The target is a RelE/ParE-family toxin from a type II toxin-antitoxin system in Actinomycetes, and the sequence shown may be one domain of a longer protein. Toxins of this family are normally held in check by a partner antitoxin.

Target sequence: MRYDTVFRPEARAEIRKLPRNVAVKVFRKLPELENDPWAFGTTALVGNPEVRRLRVLAYRVIYTVEQGRMIIWAVHVGHRSDVYD

The binder is a nanobody, a single antibody domain that meets its target mainly through three loops, CDR1, CDR2 and CDR3. Its residues are numbered sequentially along the chain, not by an antibody scheme.

Starting binder sequence: QVQLQESGGGLVQAGGSLRLSCAASERLSNLEKMGWFRQGPGKEREFAAAIILIIGLTYYADSVKGRFTISRDNDKNTVYLQMNSLKPDDTAVYYCAANDVLLVALIRNERSYAYWGQGTQVTVSS

Here is the predicted structure of the unmutated complex.
């Protein structure tokens, strides 16, 4: 089963502001996640296990999975205090 | 329903150039991806090029990489295929395709495109 990628409006705005190399890396990871949103290298967000996170360089892609879709809520710089980064 | 209209096809000598245009009936910001597929005489339709519209990320078939360039003009709701260094093997009907659903894994696969133009003929003479 493959999962369509859907960007929330806020995530779209963040993606347009990404450094080009980061944006390209994010999009190059999407095929793997579209095949398996729980693929190796992704983690559940601490405190909210239904929210998933993928690290791309210094950035984090925050997404959920529902009804055959992978919904991307945010793409932003990660914090140094994130123990699972 | 998105309608797509190709233009710019024609006859050109080998080594020449053509630019194809694909006008969409909606704003490109309402679409996730657009692409070009082509069908040569006696062949199955094959992928040529695609663009992910939000960031302008492009994909090419190996057979056209370095010679073809896909681009867009959001103000005109149009995607282009600039074809340089044309060869007789590039002779085909070129189809524009689009979808408002992004499935990057299948960006090269015609099954992931919901909207199609009628095609424009490109003929490259030796």
């Amino acid at each position: 089963m493959r999962y369509d990628t859907v960007f929330r409006p806020e995530a779209r705005a963040e993606i347009r502001k990404l450094p080009r190399n980061v944006a390209v890396k994010v999009f190059r990871k999407l095929p793997e996640l579209e095949n398996d949103p729980w693929a190796f290298g992704t983690t559940a967000l601490v405190g909210n296990p239904e929210v998933r996170r993928l690290r791309v360089l210094a950035y984090r892609v925050i997404y959920t999975v529902e009804q055959g879709r992978m919904i991307i809520w945010a793409v932003h710089v990660g914090h140094r205090s994130d123990v699972y980064d | 329903q998105v309608q797509l209209q190709e233009s710019g096809g024609g006859l050109v000598q080998a080594g020449g150039s053509l630019r194809l245009s694909c006008a969409a009936s909606e704003r490109l910001s309402n679409l996730e991806k657009m692409g070009w597929f082509r069908q040569g005489p006696g062949k199955e339709r094959e992928f040529a090029a695609a663009i992910i519209l939000i960031i302008g990320l492009t994909y090419y078939a190996d057979s056209v990489k370095g010679r073809f360039t896909i681009s867009r003009d959001n103000d005109k709701n149009t995607v282009y295929l600039q074809m340089n260094s044309l060869k007789p093997d590039d002779t085909a009907v070129y189809y524009c395709a689009a979808n408002d659903v992004l499935l990057v894994a299948l960006i090269r696969n015609e099954r992931s495109y919901a909207y199609w133009g009628q095609g424009t003929q490109v003929t490259v003479s030796s």

The structures and the binding outcomes below are all computed predictions; nothing here has been measured at the bench.

The site on the target is mostly helical. Its helices present R12, I15, R16, R20, A23, V24, F27, R28, L30, P31 and E34, a mixture of greasy side chains and charged ones, most of them positive. Beside them lie D4, T5 and F7 on a strand, and R2 and Y3 in a loop.

In the starting model, the binder's CDR1 contributes E32, which forms a salt bridge with target R12. CDR2 lays I52, I54, I55 and L57 over the helices around F27. CDR3 runs from V101 to L106, reaching the strand at one end and the L30, P31 and E34 stretch in its middle. Each variant below is compared with the parent sequence, meaning the best design so far.

## I54V

The replacement is I54V, in CDR2, and it is predicted to be severely damaging. In the parent sequence, I54 sits against R12, I15, R16 and F27 of the target. V54 keeps all of those neighbors, though the nearby binder residue L57 loses its contact with V24. Valine is one carbon smaller than isoleucine, so it probably fills this greasy spot less completely. The contacts alone do not account for so large a drop. The parent sequence stays as it was.

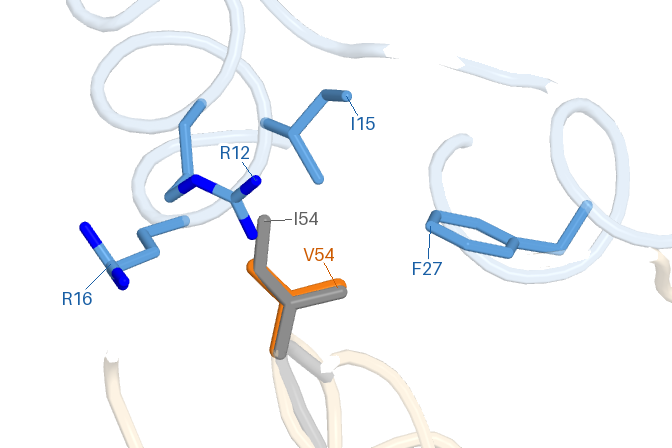
Close-up of I54V, with the old side chain in gray, the new one in orange and target residues R12, I15, R16 and F27 in blue. Only one of the repeated predictions is pictured each time, with dashes for its possible hydrogen bonds; a bond that most other predictions lack is treated as absent in the text.

## L106I

L106I, near the far end of the CDR3 contact stretch, is predicted to be tolerated, with binding about the same as before. L106 rests against target R2, and so does I106. The two side chains are equally greasy and the same size, differing only in where they branch, which likely explains the small effect. Around them, the binder's L103 gains a contact with D4 while L102 loses one with F7. With no gain to carry forward, L106 remains.

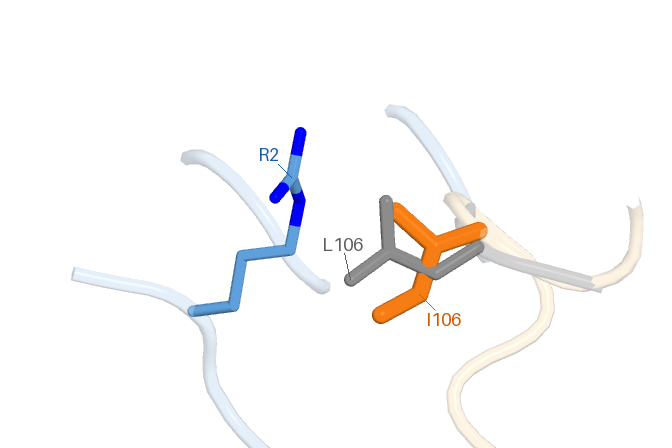
Close-up of L106I, with target residue R2 drawn.

## L57T and L103F

This variant pairs L57T in CDR2 with L103F in CDR3, and together they are predicted to diminish binding severely. In the parent sequence, L57 touches target V24, while L103 lies against R2 and E34. The modelled complex for the variant is too uncertain to say where T57 or F103 ends up. Threonine is more polar than leucine and phenylalanine is bulkier, so either could plausibly do harm, but the pair cannot be pulled apart here. Neither is kept.

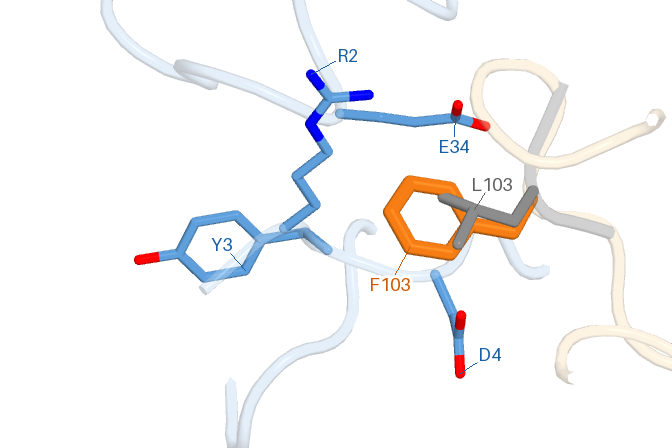
Close-up of L103F, with target residues R2, Y3, D4 and E34 drawn.

## L103S and V104F

Two neighbors in CDR3 change at once, L103S and V104F, and the combination is predicted to be severely damaging. L103 contacts R2 and E34 in the parent sequence. V104 nestles against L30 and P31, and its backbone hydrogen-bonds to E34. The model offers no trustworthy placement for the new pair. One replacement removes greasy bulk and the other adds aromatic bulk, so the loop may be disturbed in two ways, with no means of telling which matters more. The parent sequence is unchanged.

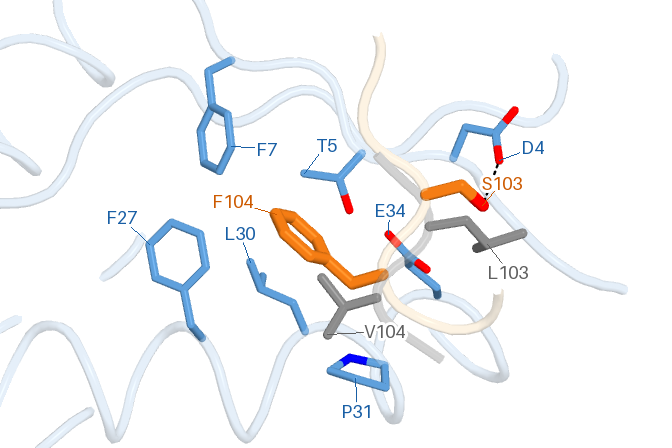
Close-up of L103S and V104F, with target residues D4, T5, F7, F27, L30, P31 and E34 drawn.

## L102V

L102V, in CDR3, is predicted to be severely damaging. L102 lies over the target's strand: its side chain meets T5 and F7, and its backbone hydrogen-bonds to the backbone of T5. For V102, the prediction gives no dependable interface to compare. Valine is still greasy but smaller, which suggests that this position needs leucine's full size. L102 stays.

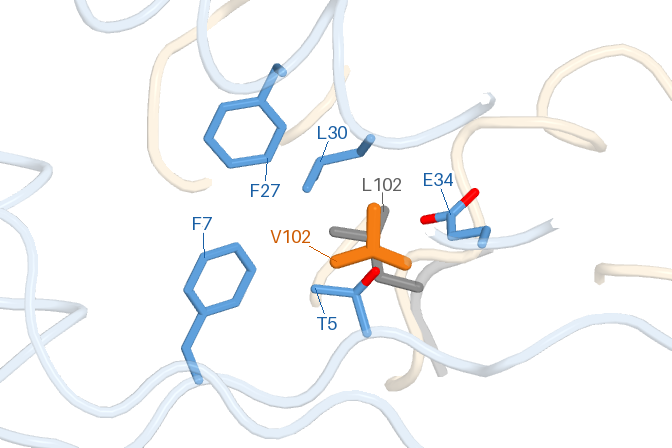
Close-up of L102V, with target residues T5, F7, F27, L30 and E34 drawn.

## L106T

L106T returns to the CDR3 position beside R2, and this time the replacement is predicted to be advantageous, a plain improvement. L106 contacts target R2, and T106 contacts the same residue. Threonine is smaller and more polar than leucine, which may suit a place next to a charged arginine, though the unchanged contact does not prove it. T106 is carried forward into the new parent sequence.

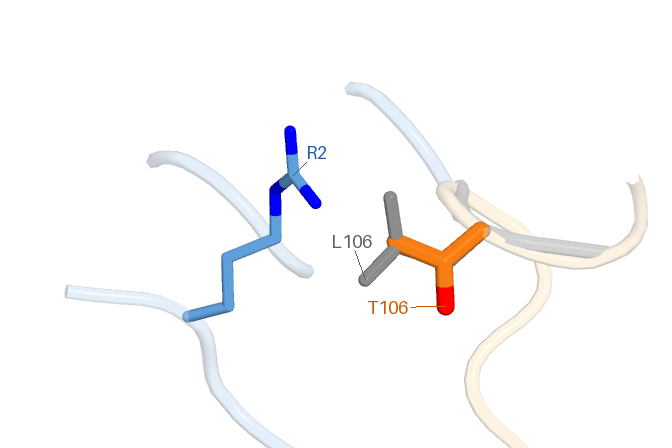
Close-up of L106T, with target residue R2 drawn.

## I54D and T106W

Here I54D in CDR2 is combined with T106W in CDR3, and the pair is predicted to diminish binding severely. In the current parent sequence, I54 lies against R12, I15 and F27, and T106 against R2. No reliable arrangement emerges for D54 or W106. Aspartate could in principle attract R12, but it would also put a charge beside I15 and F27, a likely cost. How much the tryptophan contributes is unknown. Both positions keep their parent residues.

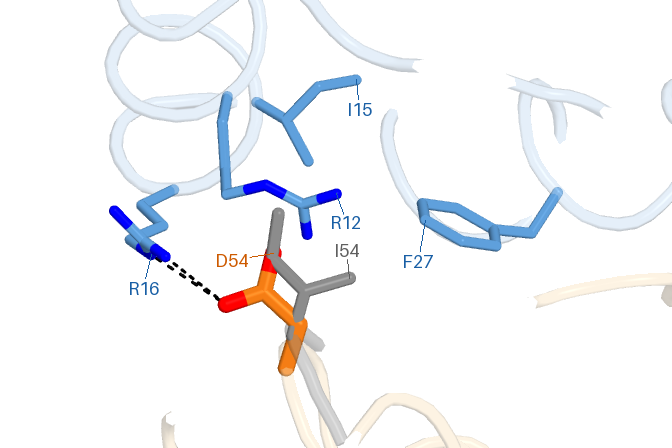
Close-up of I54D, with target residues R12, I15, R16 and F27 drawn.

## I54N and L57G

I54N and L57G both fall in CDR2, and together they are predicted to be severely damaging. I54 covers R12, I15 and F27, while L57 touches V24 and R28. The variant's complex is not modelled with enough certainty to read new contacts. Asparagine is polar and glycine has no side chain beyond a hydrogen, so the binder gives up greasy surface at both places, a probable reason for the loss. The shares of the two edits stay unresolved, and the parent sequence stands.

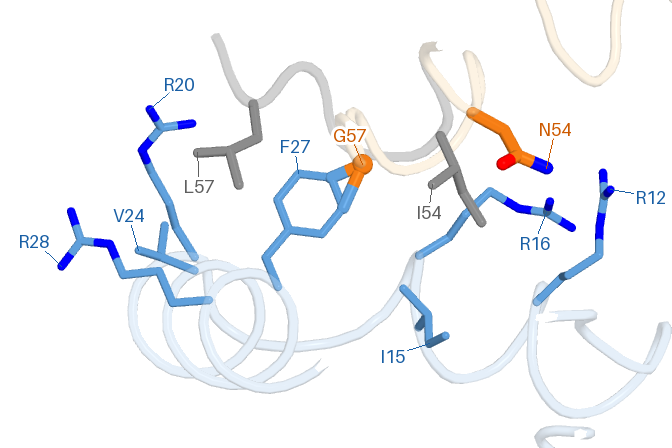
Close-up of I54N and L57G, with target residues R12, I15, R16, R20, V24, F27 and R28 drawn.

## L57T and A105L

L57T appears again, now alongside A105L in CDR3, and the combination is predicted to be severely damaging. L57 contacts V24 and R28 in the parent sequence. A105 is a small residue that sits against R2 and P31, with its backbone hydrogen-bonded to E34. The modelled binding position of the variant cannot be trusted. Leucine is much larger than alanine and may crowd this part of the loop, but L57T could equally be responsible. Neither replacement is carried forward.

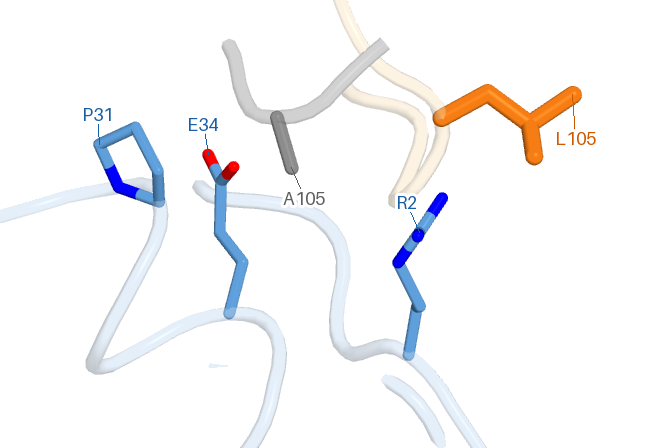
Close-up of A105L, with the variant laid onto the earlier design's pose and target residues R2, P31 and E34 drawn.

## E32W

E32W, in CDR1, is predicted to be severely damaging. The parent's E32 makes a salt bridge with target R12. W32 instead spreads across F7, R12 and F27, and the binder's S29 adds a backbone hydrogen bond to R12. The variant therefore touches more of the target at this point and still fares much worse. The likeliest reason is the loss of the negative charge that pairs with R12. E32 is retained.

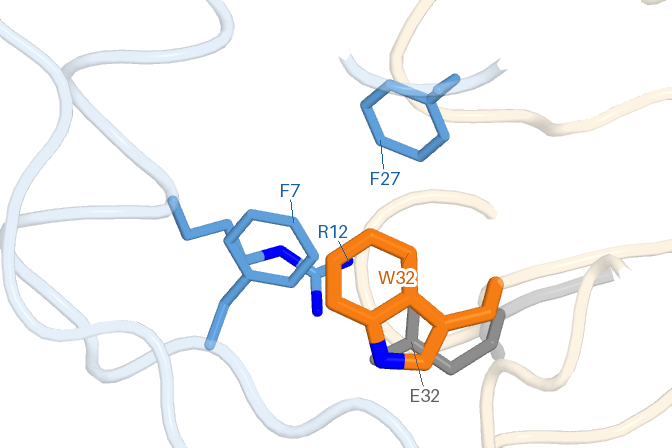
Close-up of E32W, with target residues F7, R12 and F27 drawn.

## I55W and G56E

The adjacent CDR2 replacements I55W and G56E are predicted to diminish binding severely. I55 packs against A23 and F27, and its backbone hydrogen-bonds to R20; G56 only grazes R20. In the variant, W55 covers I15, R20, A23 and F27, and its side chain hydrogen-bonds to the backbone of I15, but the backbone bond to R20 is gone. E56 finds no lasting partner. Nearby, L57 trades V24 for F27 and I54 picks up F7. Tryptophan's bulk may be pushing the loop out of place, though G56E could share the blame. The parent sequence holds.

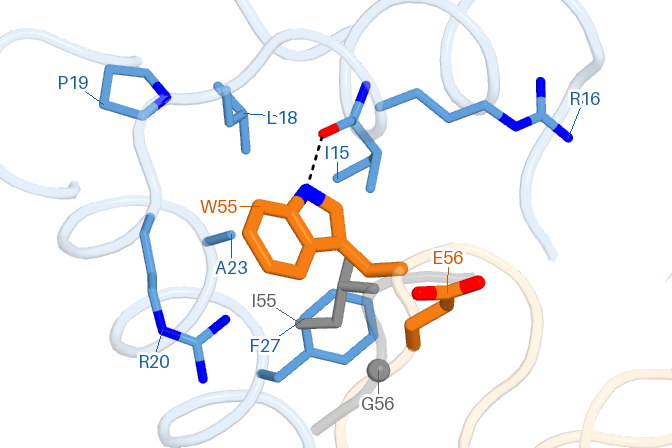
Close-up of I55W and G56E, with target residues I15, R16, L18, P19, R20, A23 and F27 drawn.

## L102N

L102N is predicted to be severely damaging. L102 packs against T5 and F7 on the target's strand. N102 comes without a dependable model of the complex, so its contacts stay unknown. Asparagine is polar and offers F7 little of the greasy surface that leucine does, which probably weakens this spot. L102 remains in place.

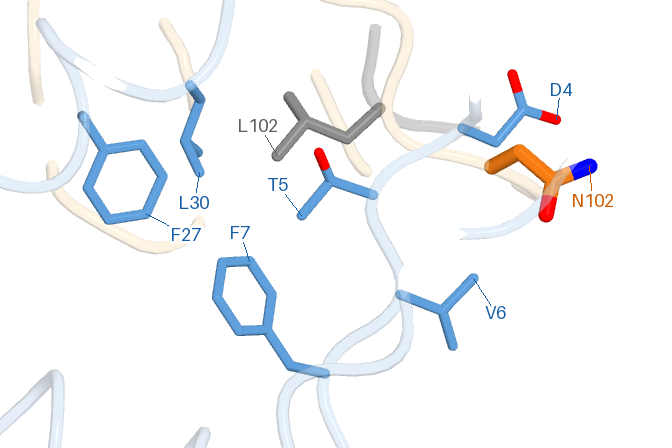
Close-up of L102N, with the variant laid onto the earlier design's pose and target residues D4, T5, V6, F7, F27 and L30 drawn.

## L102R

L102R, at the same CDR3 position, is also predicted to be severely damaging. The starting point is again a leucine against T5 and F7, and again the variant's placement is too unsure to interpret. Arginine is long and positively charged, and the site already holds R12 and R16, so repulsion may add to the loss of a compact greasy side chain. The parent sequence keeps its leucine.

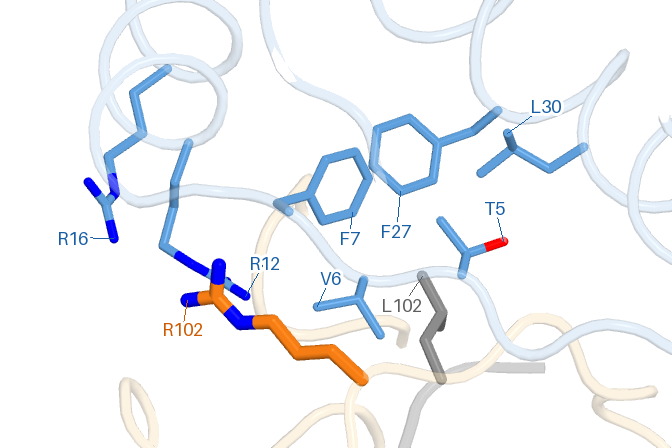
Close-up of L102R, with the variant laid onto the earlier design's pose and target residues T5, V6, F7, R12, R16, F27 and L30 drawn.

## I52F

I52F, in CDR2, is predicted to be severely damaging. I52 rests on target F27, and F52 does too. The surroundings shift: I54 gains F7, I55 gains I15 and L57 gains F27. None of this looks like a loss on paper, so the contacts do not explain the result. Phenylalanine's larger ring may simply fit poorly here. I52 is kept.

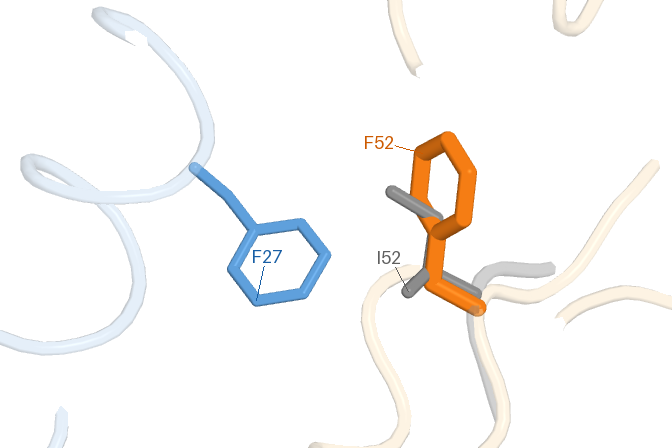
Close-up of I52F, with target residue F27 drawn.

## I55T and Y59W

I55T and Y59W, both in CDR2, are together predicted to be severely damaging. In the parent sequence, I55 packs on A23 and F27 and hydrogen-bonds through its backbone to R20, while Y59 makes only a marginal contact with R28. T55 holds on to F27 alone, and W59 has no stable contact. L57 does gain F27. Threonine is smaller and more polar than isoleucine, which fits the lost packing, but Y59W may also contribute. Neither replacement is adopted.

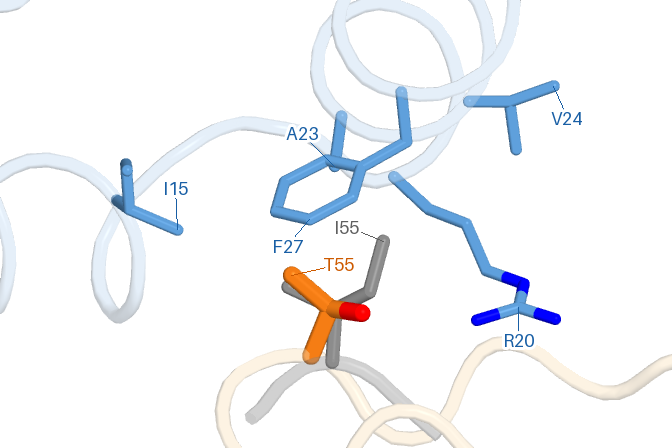
Close-up of I55T, with target residues I15, R20, A23, V24 and F27 drawn.

## E32D

E32D keeps the negative charge in CDR1, yet it is predicted to be severely damaging. E32 pairs with R12 in a salt bridge, and D32 still does. The visible change is elsewhere, where L57 loses V24. Aspartate is one carbon shorter than glutamate, so holding on to R12 may pull the binder slightly out of position. That is a guess, since the salt bridge itself survives. E32 stays.

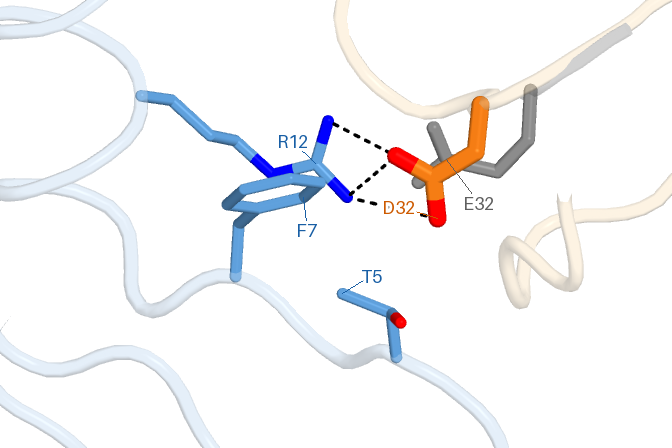
Close-up of E32D, with target residues T5, F7 and R12 drawn.

## Y59F

Y59F, at the edge of CDR2, is predicted to be tolerated, leaving binding essentially unchanged. Y59 brushes against R28, and F59 does the same. The replacement removes only a hydroxyl group, and that group evidently does little in the modelled interface. The parent sequence continues with Y59.

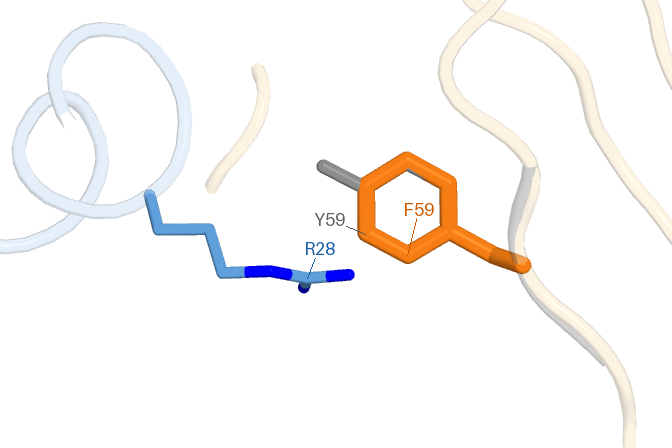
Close-up of Y59F, with target residue R28 drawn.

## I52D

I52D is predicted to diminish binding severely. I52 sits on F27, and D52 stays near it. S29, L31 and L53 of the binder all gain backbone hydrogen bonds to R12, but I54 loses I15, L57 loses V24 and L102 loses F7. A charged side chain is a poor match for the aromatic F27, and the new polar bonds apparently do not make up for the greasy contacts lost. I52 is retained.

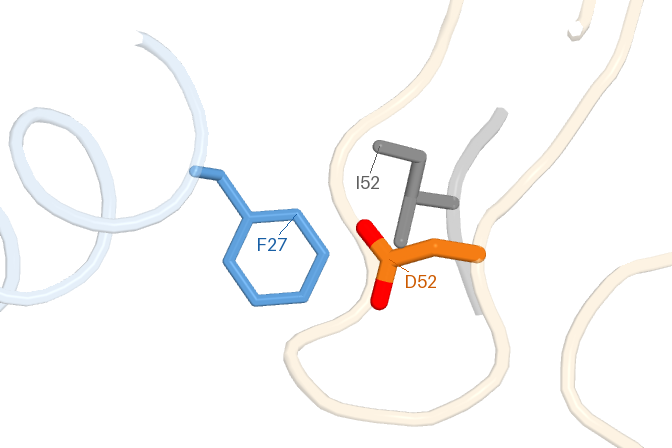
Close-up of I52D, with target residue F27 drawn.

## L103N and A114D

L103N in CDR3 is joined by A114D, further along the chain, and the pair is predicted to boost binding by a plain margin. L103 lies against R2 and E34. N103 keeps E34, gives up R2, and uses its side chain to hydrogen-bond with D4 and with the backbone of Y3. Neither A114 nor D114 has a steady contact with the target. Asparagine's polar side chain suits these polar partners, a likely source of the gain, although a part played by D114 cannot be excluded. Both replacements are carried forward.

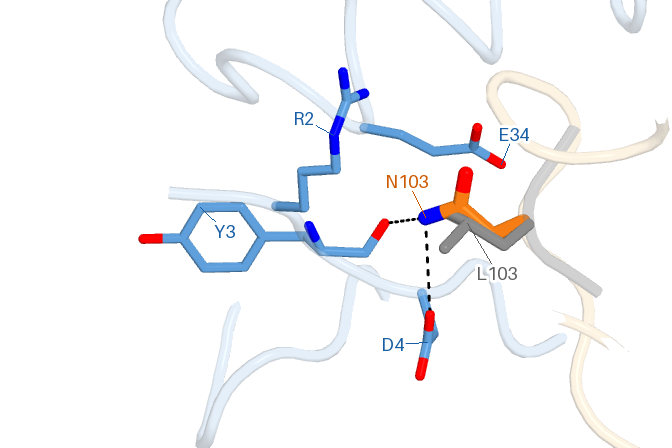
Close-up of L103N, with target residues R2, Y3, D4 and E34 drawn.

## The final design

The best design overall carries L106T, L103N and A114D, and it is predicted to bind better than the starting sequence. Its modelled interface is confident. The CDR1 salt bridge and the greasy CDR2 surface remain, and N103 adds its polar contacts.

Final binder sequence: QVQLQESGGGLVQAGGSLRLSCAASERLSNLEKMGWFRQGPGKEREFAAAIILIIGLTYYADSVKGRFTISRDNDKNTVYLQMNSLKPDDTAVYYCAANDVLNVATIRNERSYDYWGQGTQVTVSS

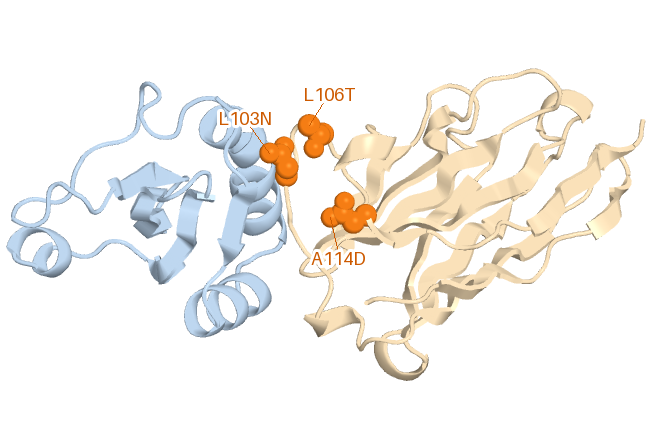
The whole final complex, with the target in pale blue, the binder in pale orange and the side chains that differ from the start shown as orange spheres.

## What this target wants from a binder

The predictions favor a greasy CDR2 surface over the helices around F27. I52 and I54 look most exacting. At I52, both a larger aromatic and a charged residue fare badly; at I54, even the small step to valine does. I55 and L57 appear to want the same greasy character, but they changed only alongside other residues, so that lesson is less certain.

In CDR1, the predictions favor glutamate at position 32, facing R12. Tryptophan loses the charge and aspartate keeps it, yet both are heavily penalized, so charge and length both seem to count.

In CDR3, leucine at position 102 is the predicted choice against T5 and F7, with smaller, polar and positively charged replacements all doing poorly. V104 and A105 are best left alone for now, since larger residues there appeared only in failing pairs.

The room for improvement lies at the polar edge near R2, Y3 and D4. There the predictions favor asparagine at 103, where its side chain can hydrogen-bond, with the caveat that it arrived together with A114D. Polarity alone is no guarantee, because serine at 103 was part of a failing pair. Threonine at 106 is favored over leucine, while isoleucine there brings no gain. Position 59 tolerates phenylalanine and seems to matter little.

The things to avoid are polar or charged residues facing F27 and F7, and the assumption that more contact means better predicted binding. E32W and I52F both gain contacts in the model and still rank far below their parent.